Q: What surface of the target does this nanobody cover?

A: It lies across strands and neighboring loops of bovine sperm acrosome membrane-associated protein 4, where acidic side chains border hydrophobic patches. Every structure and outcome here is a model's prediction, plausible but untested by experiment.

Q: The target sequence is: VKDCVFCELTDSTSCPGTSMRCGDDEDCFTGHGVAPGVGPIINKGCVHATSCGHEEPINYMGVTYSLTTNCCTGHMCN

The starting nanobody is: QVQLQESGGGLVQPGGSLRLSCAASGYTISERAMNWVRQAPGEGREWVSGIAGRSGRTYYADSVKGRFTIARDNVKNTLYLLMDSLKSDDTAVYYCARQALYYYAGEQYDYWGQGTQVTVSS

The two are predicted to dock like this:
Amino acid sequence: VKDCVFCELTDSTSCPGTSMRCGDDEDCFTGHGVAPGVGPIINKGCVHATSCGHEEPINYMGVTYSLTTNCCTGHMCN
Amino acid sequence: QVQLQESGGGLVQPGGSLRLSCAASGYTISERAMNWVRQAPGEGREWVSGIAGRSGRTYYADSVKGRFTIARDNVKNTLYLLMDSLKSDDTAVYYCARQALYYYAGEQYDYWGQGTQVTVSS
């Protein structure tokens, strides 16, 4: 098990986050979402390792973003 | 266990008002972005309104802007949708839904309520 920074999906410029405990099959991640003509979205947390590196569409507040999930394996690495 | 329970739907005349409630349990509602999504008969789901978790910033679809207000009561752990100036094309089942952290198996939202019916007719 490891701890990761947790920050819910937000369009704020700041994602200070808190600590969360992750499972043995999870990694820490930072997600970045972009869409034309709007500012980016960001999140952080734990994700099942098989989800790392994917770029997926996600709707946030009526806008569809392309969200890329980047993982790391160290304690609080994200 | 996370659960969402909508209430407050009903039959209302055009121009009328309703307040929908969504009682959340199993988590603190201000920790996550929350949304209202509606589905009219024979239609796909339509995002209506959302409220950001931490900031509390509110967002509205163009079709409801100026008529609907999203709010939450963090003490009661409850999400609200205040609907004014209702029209017949607002008739739908309204769901509250919690924003997913990441895309999993095609899902934009990780928990849904069972829905509450709103019917606008004269």

Numbering each chain sequentially, without an antibody scheme, where do they meet?

A: The CDR1 and CDR2 backbones hydrogen-bond to target E8, and CDR2 side chains engage target D11. Framework W47 rests on target M61 and G62, while CDR3 reaches target residues including F6, L9, E56 and N59.

Q: The first step is A33->V + A105->S. Binder A33 has a backbone hydrogen bond to target E8, and A105 has no stable contact. What happens?

A: The pair is predicted to boost binding and becomes the parent sequence. V33 keeps the bond and adds packing against target E8, Y60 and M61, while S105 only grazes target E56. Valine probably fills space that alanine leaves empty, though neither change is tested alone.

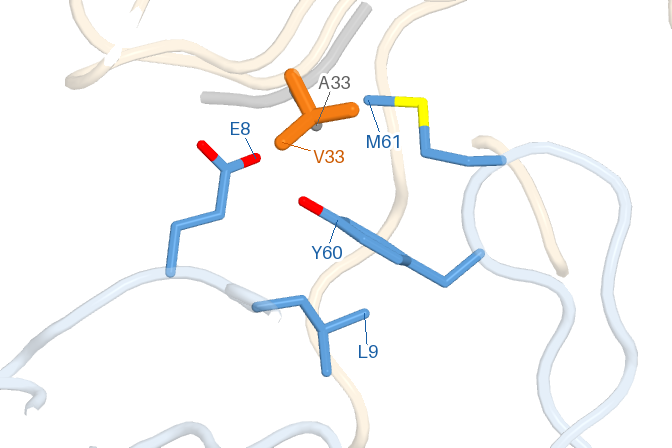
A33->V beside target E8, L9, Y60 and M61, with the old side chain gray, the new one orange and target residues blue. Throughout, dashed lines are the polar contacts of just the one model drawn; the text follows the consensus of the predictions, so the two can differ.

Q: What about R54->W + Q108->F? In this parent, R54 has no steady partner, while Q108 lies against target I58 and N59 and hydrogen-bonds to the N59 backbone.

A: Predicted affinity is lower, so the parent stays. W54 meets target P16, and F108 keeps the packing but cannot form the hydrogen bond. That may be the cost, along with binder V33 losing target Y60.

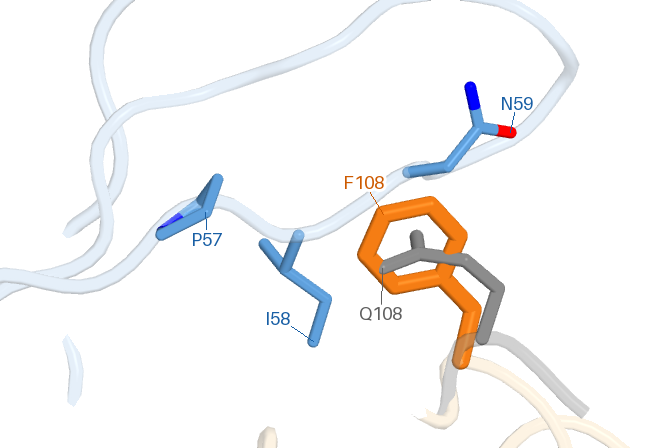
Q108->F near target P57, I58 and N59.

Q: And R54->H + Q108->R, replacing the same two residues?

A: The modelled interface deteriorates sharply. H54 brushes target E8, and R108 keeps target I58 but loses N59. Binder Y103 and Y104 gain contacts, yet V33 again leaves target Y60. Arginine can donate hydrogen bonds but may be too long to make this one.

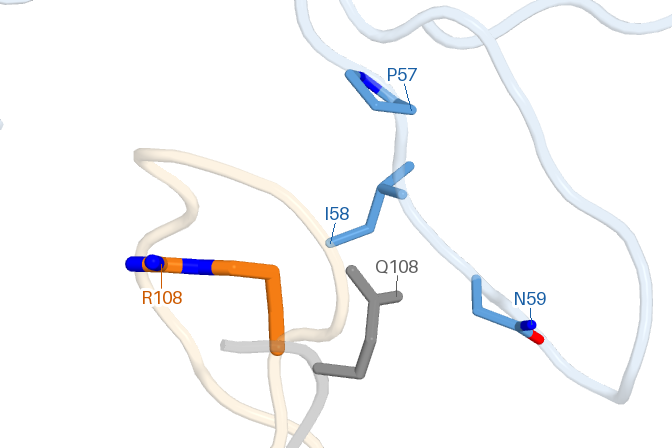
Q108->R near target P57, I58 and N59.

Q: Next is L101->V + Q108->S, in CDR3. L101 sits against target F6 and E8, and Q108 still holds I58 and N59.

A: This slightly outperforms the parent in silico and replaces it. V101 touches the same residues, and S108 gives up target I58 but keeps the N59 packing and backbone bond. Smaller side chains apparently suffice at both positions.

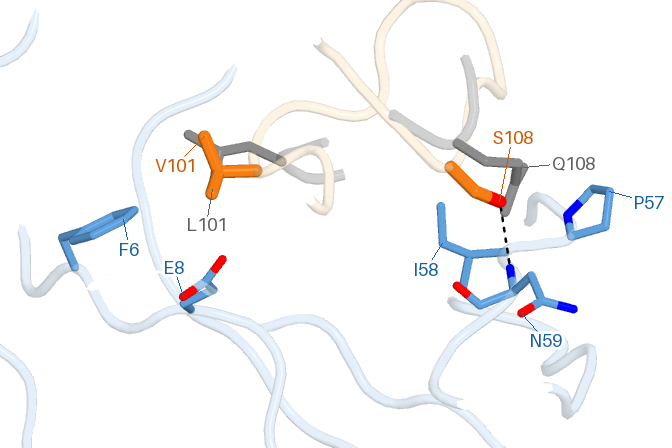
L101->V + Q108->S with target F6, E8, P57, I58 and N59.

Q: How does V33->A + Q99->L fare? V33 contacts target E8 and Y60, while Q99 touches target L9 and hydrogen-bonds to the N59 backbone.

A: It is predicted to diminish binding greatly. A33 retains only its backbone bond to target E8. L99 lies against target L9 and Y60 but has no polar group for N59. New CDR2 hydrogen bonds seem not to offset these losses, or that of binder R32's salt bridge to target E8.

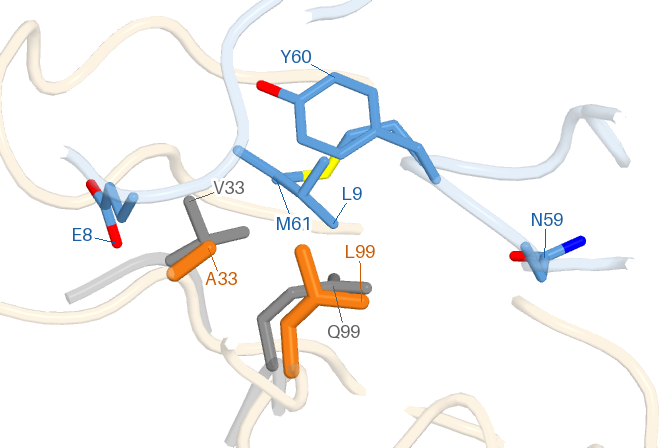
V33->A + Q99->L with target E8, L9, N59, Y60 and M61.

Q: Consider A52->S + Y104->G. A52 skims target M61, and Y104 skims target E26, V47 and S51.

A: Predicted affinity is about the same, and the parent is kept. S52 remains marginal, while the G104 backbone bonds to target E56. The tyrosine ring seems dispensable, as its faint contacts suggest.

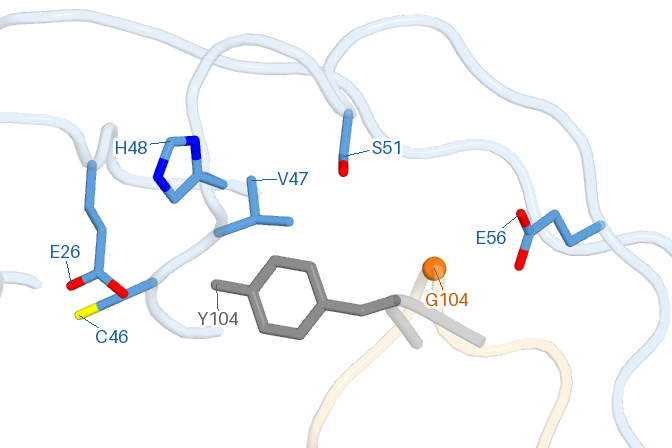
Y104->G near target E26, V47, S51 and E56.

Q: What of Y104->G + E107->R? Y104 has those same light contacts, and E107 has no lasting one.

A: The modelled interface holds level, so neither change is adopted. G104 again bonds to target E56, and R107 grazes target I58. Binder Y102 gains target V47 and S51, and Y103 gains target F29, so extra contacts need not mean higher predicted affinity.

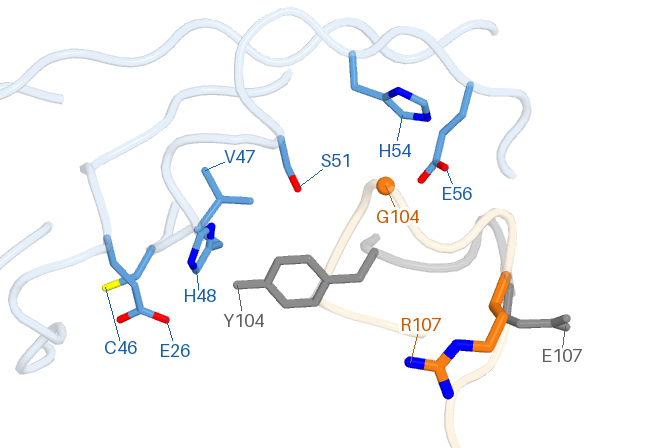
Y104->G + E107->R near target V47, S51, H54 and E56.

Q: Then comes E31->Y + Y104->E. E31, in CDR1, brushes target E8, and Y104 is lightly engaged as before.

A: The design underperforms badly in silico, with no reliable placement on the target. A new carboxylate near target E26 and E56 might be repelled, but there are no trustworthy contacts to confirm that.

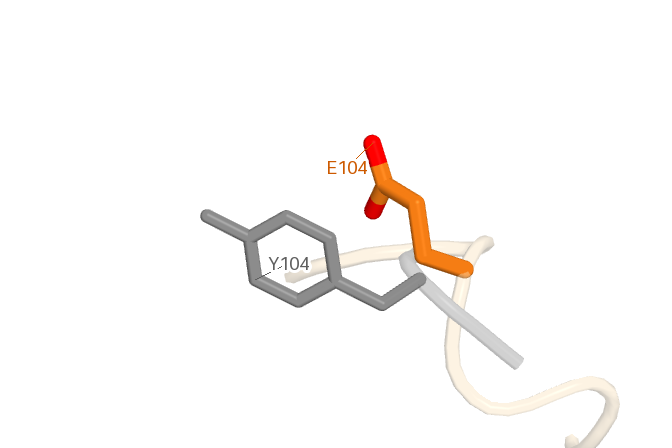
Y104->E, with the old binder laid onto the new pose and no target residue close enough to draw.

Q: And V33->A + A100->G? V33 rests on target E8 and Y60, while A100 just reaches target L9.

A: Predicted affinity is lower. A33 keeps its backbone bond without the packing, and G100 skims target L9 and I58. Binder R32 loses its salt bridge and V101 loses target F6, despite gains in CDR2. Both returns to alanine point toward valine's bulk mattering, though glycine may also loosen CDR3.

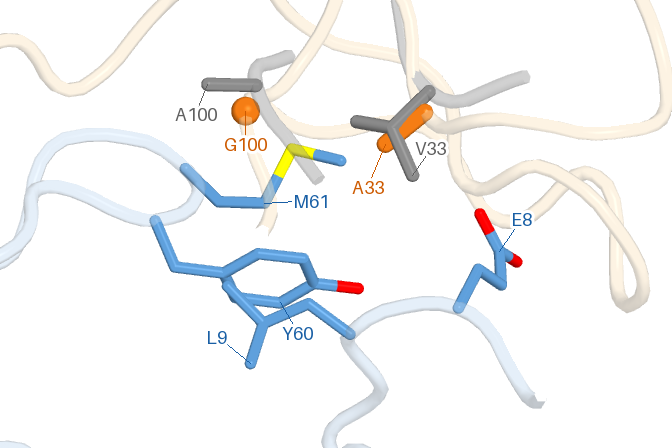
V33->A + A100->G with target E8, L9, Y60 and M61.

Q: What follows from Y104->R + S108->Q? Y104 grazes the patch around target S51, and S108 bonds to the target's N59 backbone.

A: The modelled interface deteriorates. R104 hydrogen-bonds to target S51, and Q108 keeps the N59 bond and adds I58, so the local contacts do not explain it. The cost may lie at binder V33, which loses its bond to target E8 and its packing against Y60.

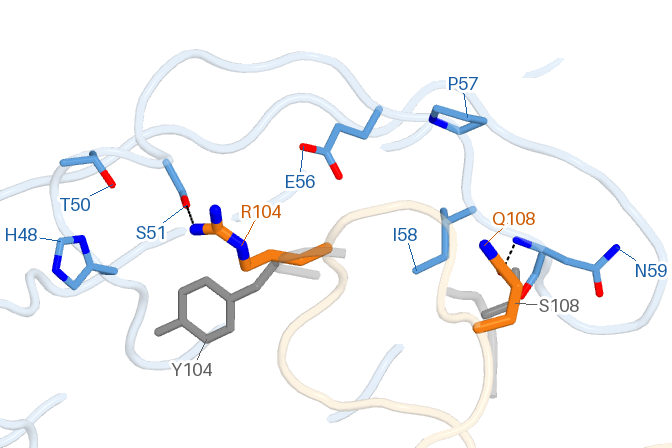
Y104->R + S108->Q with target S51, E56, I58 and N59.

Q: Take V33->R + S108->W, where V33 lies against target E8 and Y60 and S108 against N59.

A: Predicted affinity is far lower, and the binder finds no dependable pose. Both replacements are much larger, so crowding is plausible, but either could be responsible.

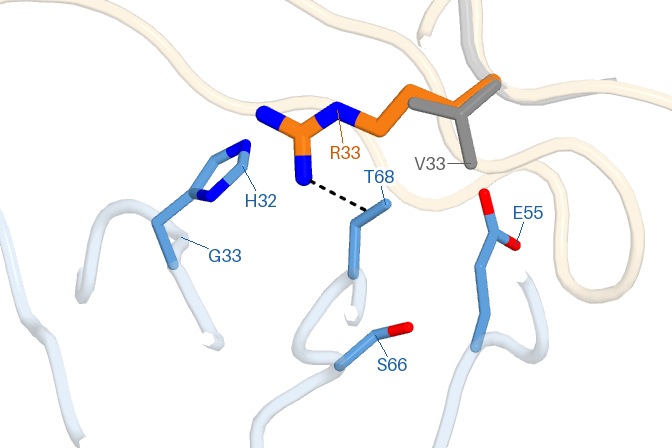
V33->R, with the old binder laid onto the new pose, near target H32, G33, E55, S66 and T68.

Q: How about Y59->Q + Q99->V? Binder Y59 hydrogen-bonds to target D11 and leans on M61, and Q99 engages target L9 and N59.

A: These changes are predicted to diminish binding severely, leaving the pose uncertain. Valine cannot make glutamine's side-chain hydrogen bond, and removing the tyrosine ring may uncover target M61.

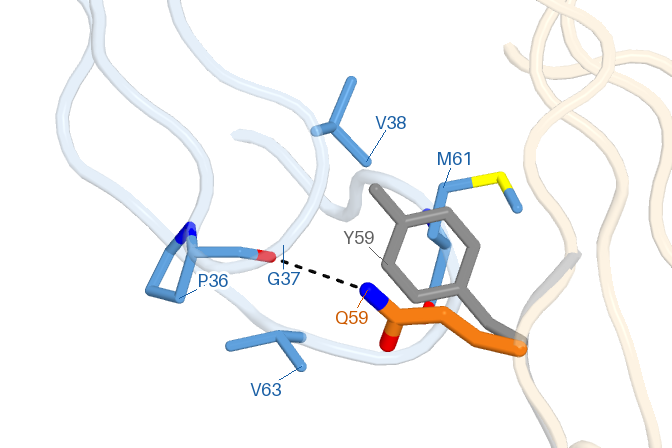
Y59->Q, with the old binder laid onto the new pose, near target P36, G37, V38, M61 and V63.

Q: And R32->Y + Q99->P? R32 lies along target E8 and forms a salt bridge with it, while Q99 holds target L9 and N59.

A: This underperforms by a wide margin in silico, and no convincing complex emerges. Proline removes the side-chain amide and constrains the base of CDR3, a possible cause that this step cannot separate from the loss of arginine.

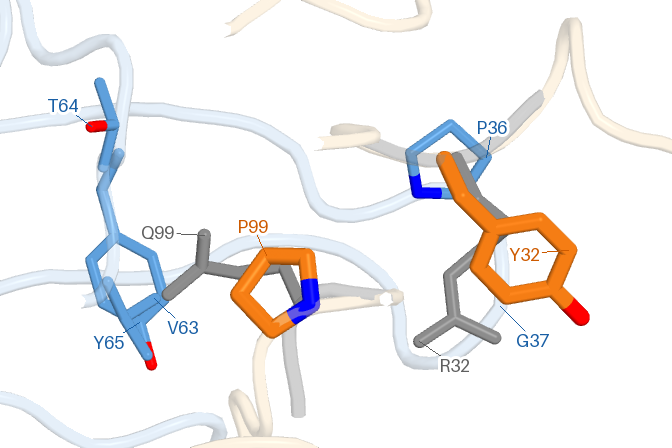
R32->Y + Q99->P, with the old binder laid onto the new pose, near target P36, G37, V63, T64 and Y65.

Q: What does R57->G + E107->V do? In this parent, R57 only brushes target D11, and E107 has no steady partner.

A: The modelled interface deteriorates greatly, with no settled pose. Such sparse contacts do not explain so large an effect. Binder R57 does form a salt bridge with target D11 in the starting design, so its charge may matter.

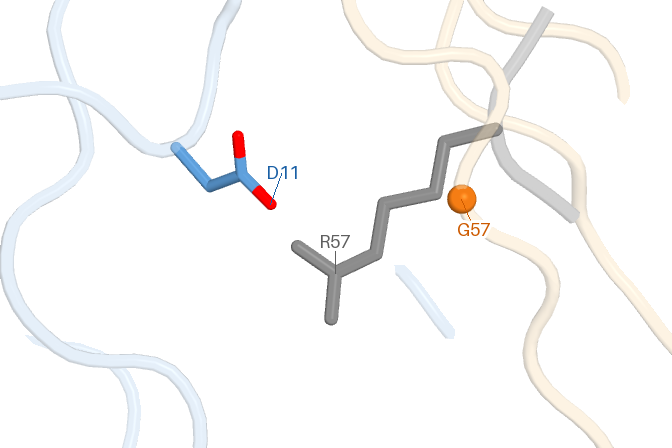
R57->G beside target D11.

Q: Next is R32->Y + Y103->R. R32 pairs with target E8, and Y103 rests on target I58 and L67.

A: Predicted affinity is essentially unchanged, and the parent stands. Y32 trades the salt bridge for a backbone bond to target E8, which CDR2 also engages. R103 keeps the packing and adds a salt bridge to target E56 and a bond to the P57 backbone. Gains and losses may cancel. Since Y32 is tolerated here, proline looks the likelier culprit in the earlier pair.

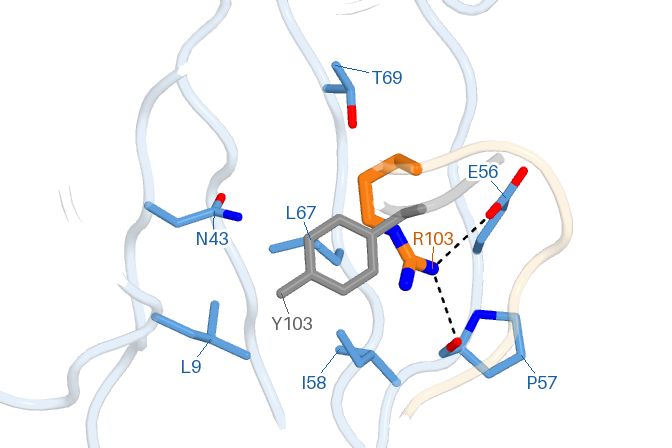
Y103->R among target E56, P57, I58 and L67.

Q: What about S55->G + Y104->G? S55, in CDR2, makes no stable contact, and Y104 skims target E26, V47 and S51.

A: The modelled interface improves, and both changes are carried forward. The G104 backbone bonds to target E56, binder Y103 gains target N43, and G55 has no steady partner. G104 brings no net gain in its other pairings, so G55 may help by altering the loop's shape, though the contacts do not show how.

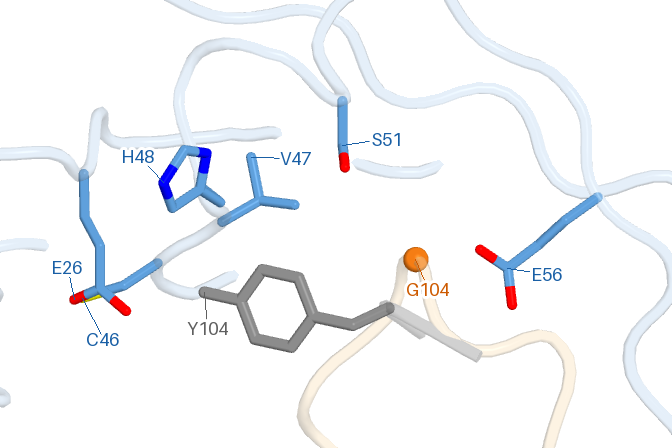
Y104->G with target E26, V47, S51 and E56.

Q: Which design is best overall?

A: That one, which far outperforms the start in silico. It carries A33->V + S55->G + L101->V + Y104->G + A105->S + Q108->S, and its interface is predicted with confidence.

Its sequence is: QVQLQESGGGLVQPGGSLRLSCAASGYTISERVMNWVRQAPGEGREWVSGIAGRGGRTYYADSVKGRFTIARDNVKNTLYLLMDSLKSDDTAVYYCARQAVYYGSGESYDYWGQGTQVTVSS

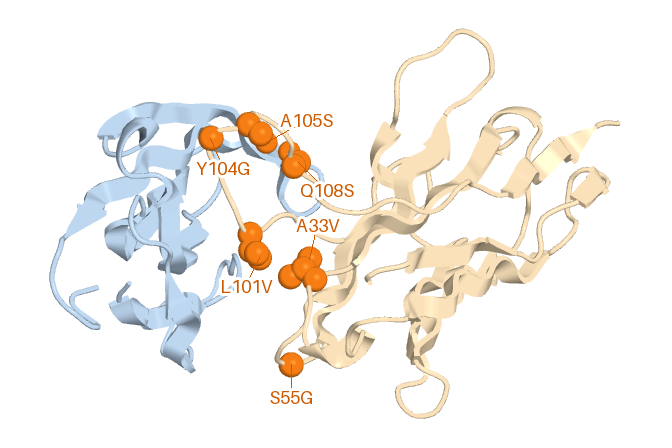
The whole final complex, with the target pale blue, the binder pale orange and side chains that differ from the start as orange spheres.

Q: So what does this target want from a binder?

A: The predictions favor compact hydrophobic side chains around target E8: binder V33 also reaches target Y60, and V101 reaches F6. Aromatic W47 and Y59 on the binder cover target M61, while R57 and Y59 supply charge and a hydrogen bond for target D11. Binder R32 pairs with target E8, though it appears replaceable.

In CDR3, they favor neutral polar side chains, Q99 and S108, that bond to the target's N59 backbone. Position 103 suits a large side chain, tyrosine or arginine, over target I58 and L67. Glycines at 104 and 106 offer their backbones to target E56, with G104 faring best alongside G55.

Since the changes come in pairs, individual blame is uncertain. Still, the predictions argue against alanine or arginine at binder position 33, nonpolar residues at 99, charge at 104, aromatics or arginine at 108, and removing the partners of target D11.